# Mutations in a minibinder against cold shock protein ScoF

Target, ScoF from Chlamydiota (possibly a single domain of the protein): MFRQGIVKWYDPAKHFGFITEDGEGNEDLFFHKSNILTEDLALEKGQRVEFDVKKSEKGLEATDIKPLTE

Starting minibinder, 75 residues: SREERLINKIQNIMRKEDLIVETIEDFARENGLEGKYSLEELEEMALEDEESGASIRELISMREEEIRQVKRMLQ

Structure prediction before any mutation:
């Protein structure tokens, strides 16, 4: 089941960003741009997204990130 | 759980610190400053750069907000 959130910050020149996950706690999740599923790799601050989460050595990361269609 | 959320926030704080250092080091490499200055001096220089400074300030802001969240959780 995909999780949902909002892009908090993304710097395509630095190749990474953070998503704030919906729900209690408002957890920030790191992501690398390689995990964005759209072909143009374009995400903007405030964009609603859906994603999966994986555990890495540095903590939780978002994967399979795509814009939430509504 | 509350413990898992706290651990995640601490890990995010550490990751943001690592990313700040990486941004400073990238700035130094791009400008031919490696090996010439301390990390503290490079940070001051990077903060004056339009692009690097903006990124560093955002990362610091996010880290400090997360530190505040951790402090609230520990009260």

The site lies across the target's β-strands, where W9, F16, F18 and F30 form an aromatic patch. Around it are charged target residues, including K8, D11, D28 and E61 in the strands and K14, E27 and K58 in loops. The binder faces this surface with helices 1 and 3.

All structures and effects described here are computed predictions, and none has been checked by experiment. Mutations are always in the binder. Each variant is compared with its parent, the best design so far, and its mutations are kept only if it improves on that parent.

## S55T and E66W

Together, S55T and E66W are predicted to be deleterious. In helix 3, T55 keeps the serine's hydrogen bond to target D11 and adds contact with target W9. W66 replaces a glutamate that sits near the like charge of target D28, and it lies against target E27 and D28, hydrogen bonding to the latter. These apparently favorable contacts do not explain the decline.

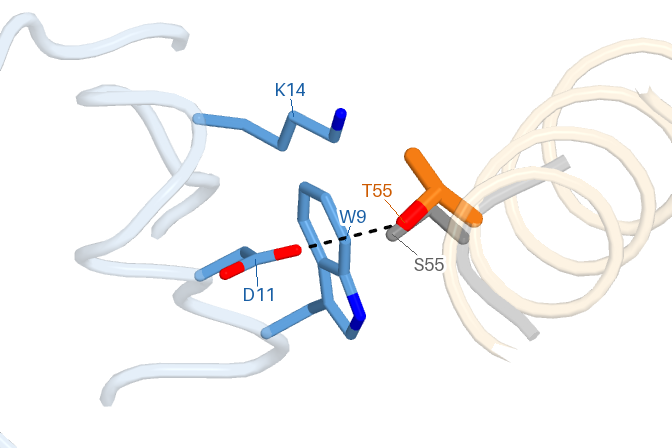
S55T with target W9, D11 and K14, showing the old side chain in gray, the new one in orange and target residues in blue. These views use one predicted model apiece and draw its polar contacts as dashes; the text goes by what most predictions agree on, which may be fewer bonds.

## E65R

E65R is predicted to diminish binding. In the parent, E65 on helix 3 forms a salt bridge with target K8. Arginine puts a positive charge beside that lysine and pairs with target D28, which loses its bridge to binder K16. Repulsion from target K8 may outweigh the new pairing and the packing gained elsewhere.

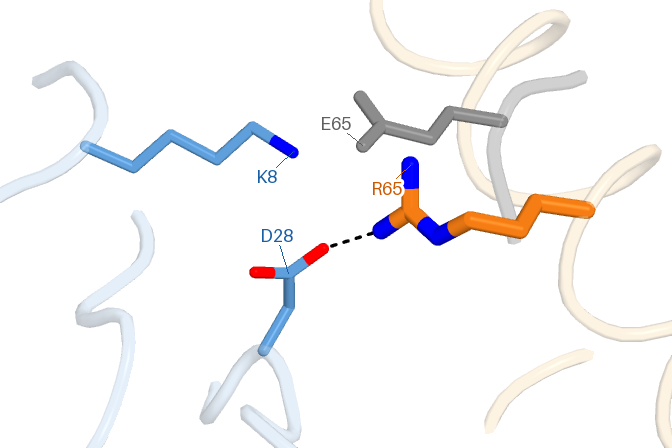
E65R with target K8 and D28.

## S52D and E66W

The predicted effect of S52D with E66W is negative. S52 in helix 3 has no lasting contact with the target, whereas D52 pairs with target K14 but also approaches the acidic target D11. W66 rests against target F18 and D28 and hydrogen bonds to D28, while binder N12 and K16 lose their polar links to that residue. The bulky indole may disturb this region, although the pair does not separate the two mutations.

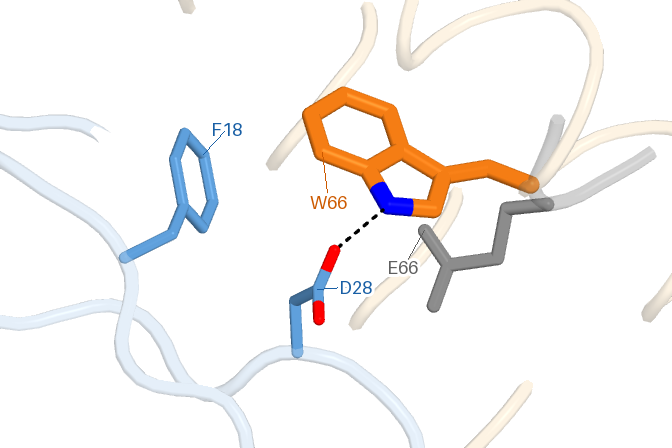
E66W with target F18 and D28.

## E58W

E58W is predicted to be strongly deleterious. The parent's E58, on helix 3, lies against target W9, but the variant cannot be placed reliably on the target. A large ring may not fit the space beside W9.

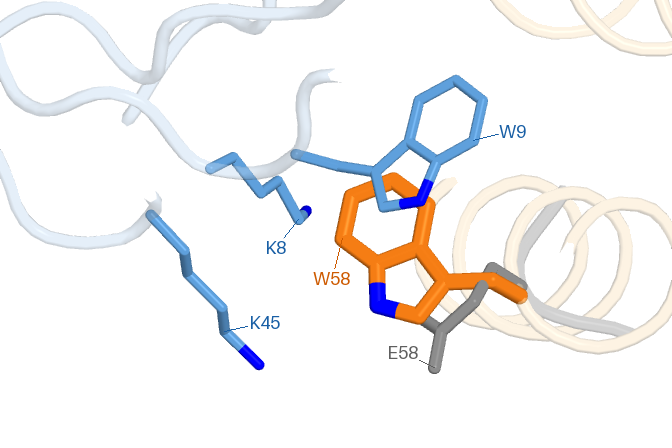
E58W overlaid on the parent's pose, with target K8, W9 and K45.

## N12D and R15F

Combining N12D and R15F in helix 1 is predicted to diminish binding. D12 loses the asparagine's hydrogen bond to the backbone of target D28 and brings a negative charge near target E27. F15 still touches target F30 and K58, but lacks the arginine's salt bridge to target E61 and hydrogen bond to the K58 backbone. Either loss of polar complementarity could contribute.

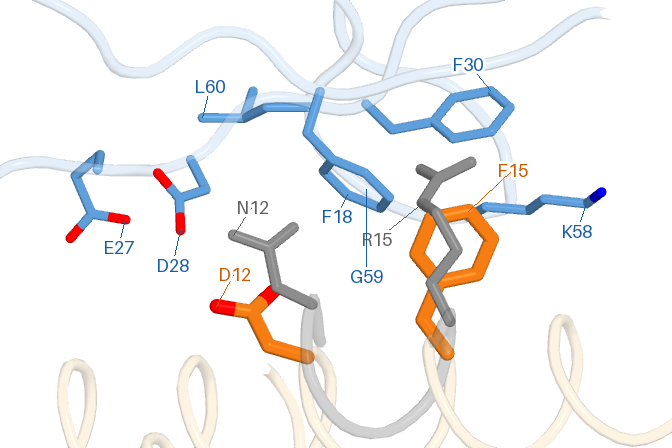
R15F and N12D with target F18, E27, D28, F30, K58, G59 and L60.

## D26E and S55D

D26E plus S55D has a negative predicted effect. The longer E26 in helix 1 reaches target K14, where D26 has no stable partner. D55 also pairs with that lysine and touches target W9, but trades the hydrogen bond to target D11 for a like-charge approach. That trade plausibly costs more than the new salt bridges return.

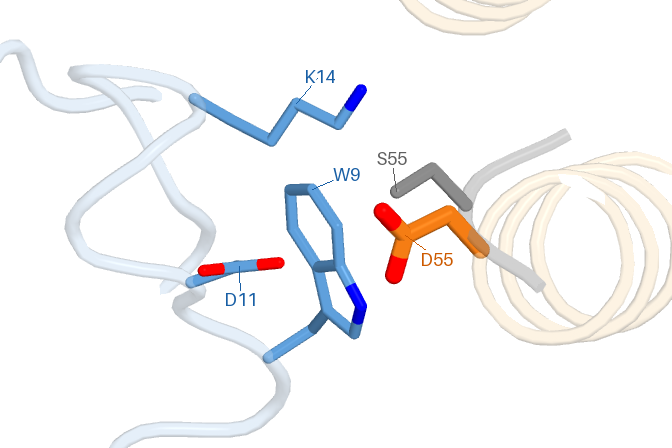
S55D with target W9, D11 and K14.

## E66W

On its own, E66W is predicted to diminish binding sharply. It removes the acid near target D28, yet yields no dependable model of the complex. All three variants carrying W66 fall below the parent, which suggests that tryptophan is a poor way to relieve this repulsion. Why it fares worse alone is unclear.

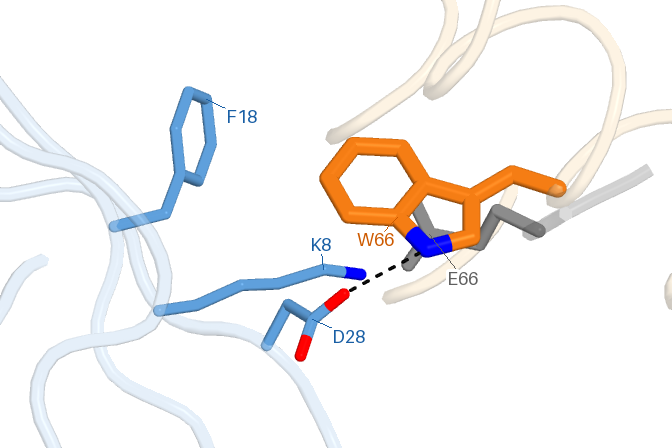
E66W with target K8, F18 and D28.

## L59T and M62I

The helix 3 pair L59T and M62I is predicted to be highly deleterious. In the parent, L59 covers target W9 and F16, and M62 lies across target K8, W9 and F18. The variant's placement is uncertain. Its shorter, β-branched side chains may cover the rings poorly or suit the helix less well.

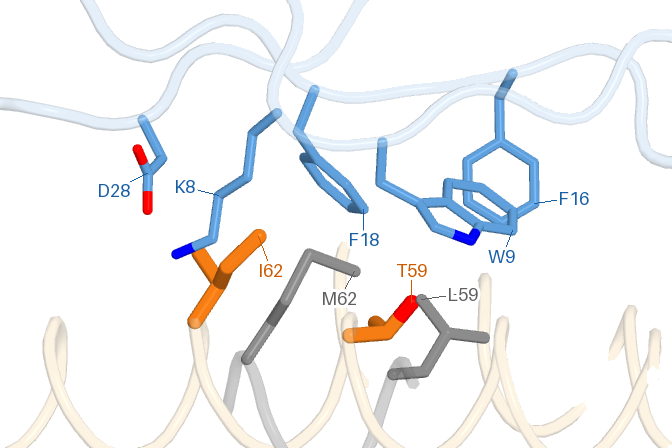
M62I and L59T with target K8, W9, F16, F18 and D28.

## E58F and E65Q

For E58F with E65Q, the predicted effect is strongly negative, and no trustworthy bound arrangement emerges. Phenylalanine puts a ring where E58 meets target W9, echoing E58W, and neutral glutamine cannot reproduce the salt bridge from E65 to target K8. Either change, or both, could be responsible.

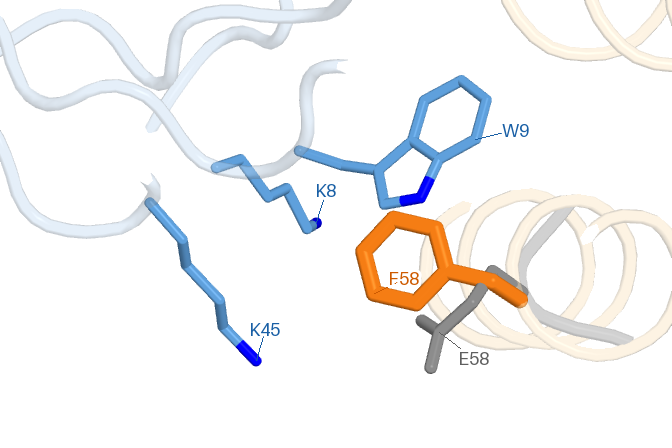
E58F overlaid on the parent's pose, with target K8, W9 and K45.

## M62A

M62A is predicted to diminish binding greatly. Methionine spans target K8, W9 and F18, while alanine makes no persistent contact. As this is a single mutation, it points to the long, flexible, nonpolar side chain at position 62 as an anchor on the aromatic patch.

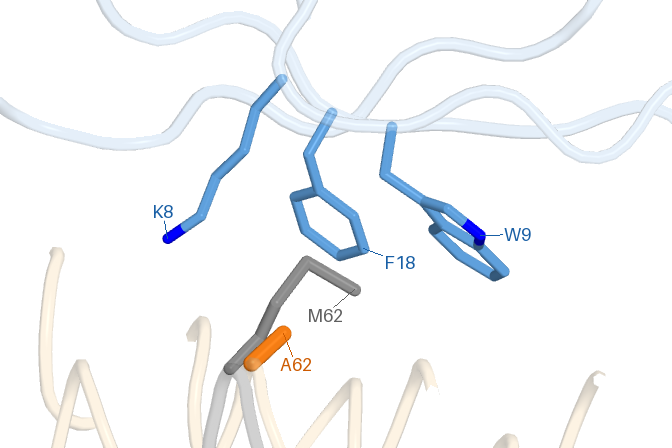
M62A with target K8, W9 and F18.

## R5H and R15K

R5H and R15K together have a large negative predicted effect. In the parent's helix 1, R5 leans on target E27, and R15 engages target F30, K58 and E61. The variant's contacts cannot be read with confidence. Both replacements are shorter than arginine and may fail to reach these partners.

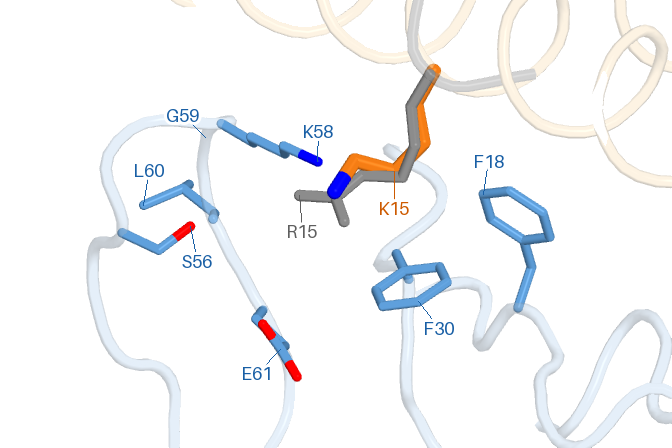
R15K with target F18, F30, S56, K58, G59, L60 and E61.

## R15H and L19Q

The variant with R15H and L19Q is predicted to be severely deleterious, and its position on the target is unresolved. Histidine is unlikely to maintain the bridge from R15 to target E61. One helical turn away, glutamine puts a polar amide where L19 nestles among target F16, F18 and F30, so both mutations may do harm.

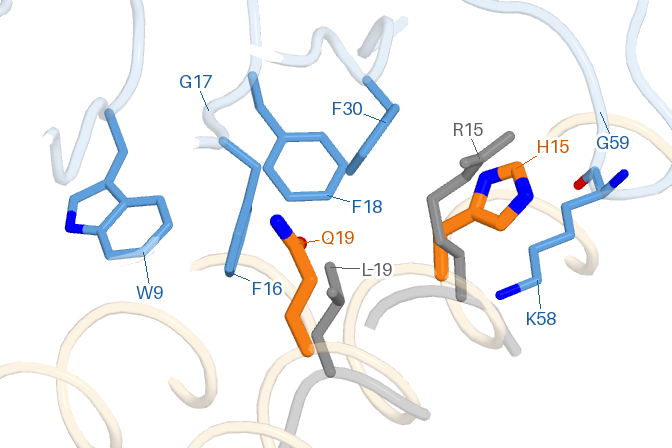
R15H and L19Q overlaid on the parent's pose, with target W9, F16, G17, F18, F30, K58 and G59.

## K16I

K16I is predicted to be roughly neutral and is not kept. Isoleucine at this helix 1 position preserves the contact with target F18 but gives up the salt bridge to target D28. Elsewhere, binder Q11 gains contact with target G59, and binder K9 loses its hydrogen bond to the backbone of target G25. The lost polar links appear dispensable, or are offset by packing.

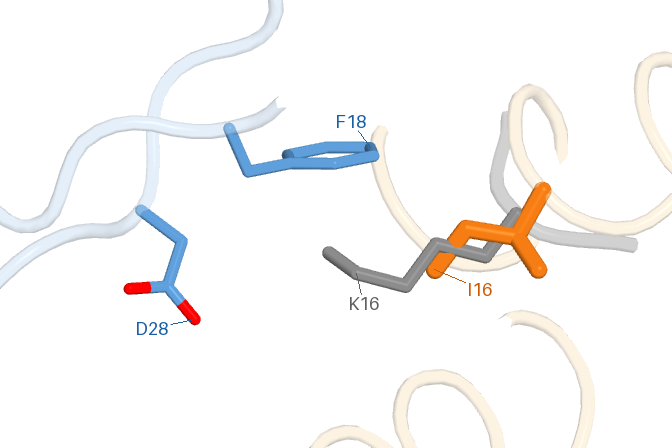
K16I with target F18 and D28.

## N8D and L19I

Pairing N8D with L19I in helix 1 is predicted to diminish binding. D8 stays against target L60 and adds a salt bridge to target K55, while I19 meets the same target phenylalanines as leucine. These local contacts offer no clear cause. Binder N12 and K16 lose their polar links to target D28, which may reflect a less favorable seating of the helix.

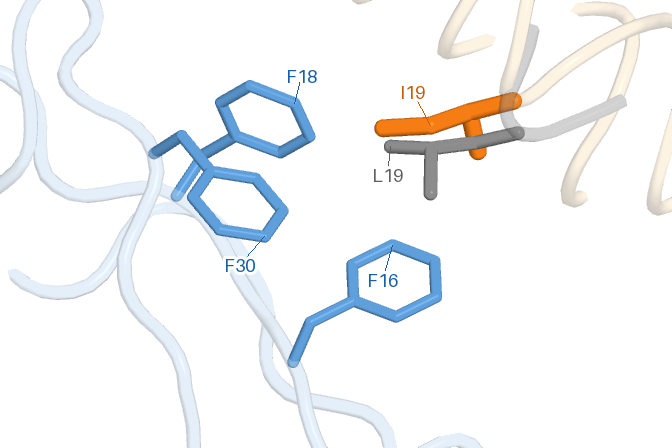
L19I with target F16, F18 and F30.

## S52D and E58Q

Together, S52D and E58Q are predicted to be beneficial. Position 52 goes from having no regular partner to forming a salt bridge with target K14. Q58 keeps the glutamate's contact with target W9, with a similar shape and no charge. The gain could come from the new bridge, from a neutral group beside the ring, or from both. This variant replaces the starting design as the parent.

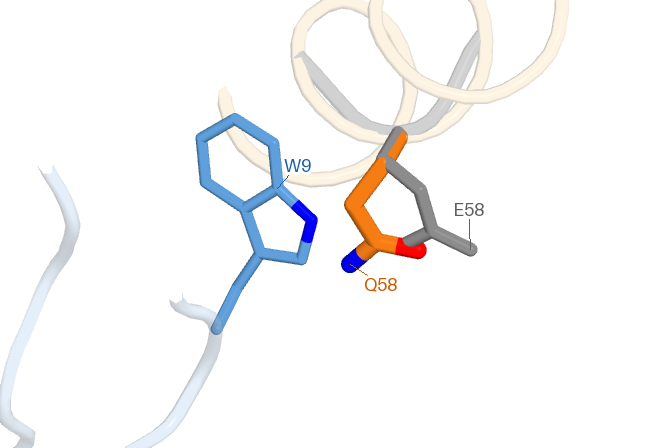
E58Q with target W9.

## R15K

In the new parent, R15K has a strongly negative predicted effect. R15 lies against target F18, F30, K58 and E61, hydrogen bonding to the K58 backbone and pairing with E61. With lysine, no reliable complex is obtained. Positive charge alone seems insufficient, probably because arginine's flat guanidinium group can pack and donate hydrogen bonds in several directions at once.

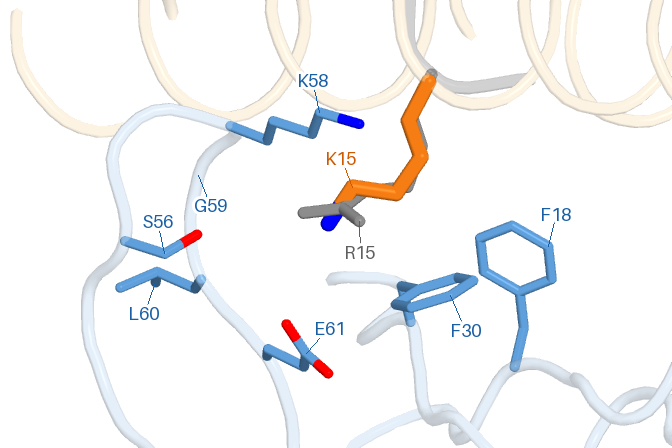
R15K with target F18, F30, S56, K58, G59, L60 and E61.

## S55T

Adding S55T to the parent is predicted to boost binding. Threonine retains the hydrogen bond to target D11 and gains contact with target W9, presumably through its extra methyl group. The mutation is kept. Its earlier showing alongside E66W may reflect the cost of the tryptophan, though the parent also differs.

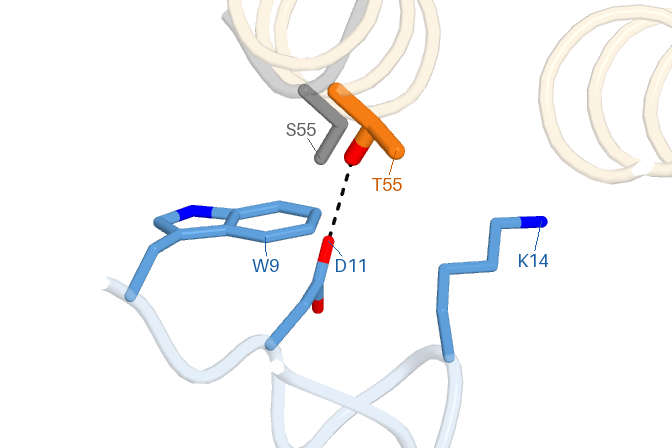
S55T with target W9, D11 and K14.

## S52D, S55T and E58Q combined

The best design overall carries these three helix 3 mutations. It is predicted to be far better than the starting design, and its interface is modelled with confidence.

Final sequence: SREERLINKIQNIMRKEDLIVETIEDFARENGLEGKYSLEELEEMALEDEEDGATIRQLISMREEEIRQVKRMLQ

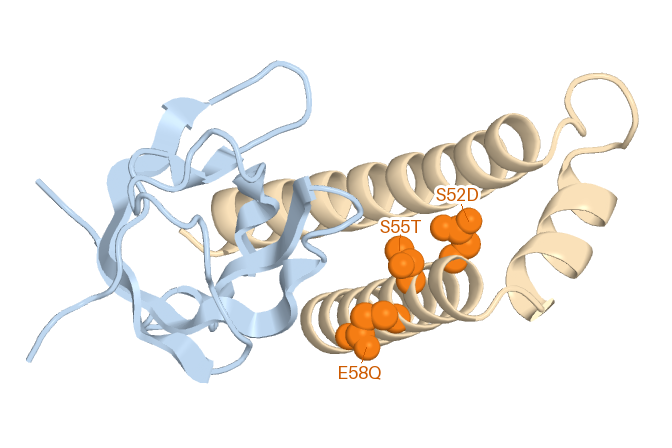
The whole final complex, with the target in pale blue, the binder in pale orange and the side chains changed by S52D, S55T and E58Q as orange spheres.

## What ScoF wants from a binder

The predictions favor nonpolar cover for the target's aromatic patch, supplied by binder L19, L59 and M62, together with an arginine at position 15 that reaches target F30, K58 and E61. Single mutations support the importance of R15 and M62, while the evidence for the leucines comes only from paired changes.

At the rim, the favored binder has threonine at 55 to engage both target D11 and W9, and glutamate at 65 opposite target K8. Aspartate at 52, facing target K14, and glutamine at 58, beside target W9, are favored as a pair. Binder position 16 accepts either lysine or isoleucine against target F18.

The predictions argue against replacing binder R15, even with lysine, shortening M62, or introducing aromatic rings at 58 or tryptophan at 66. Variants that create like-charge neighbors at binder positions 12, 55 or 65 also fare worse, even where they gain a salt bridge in exchange.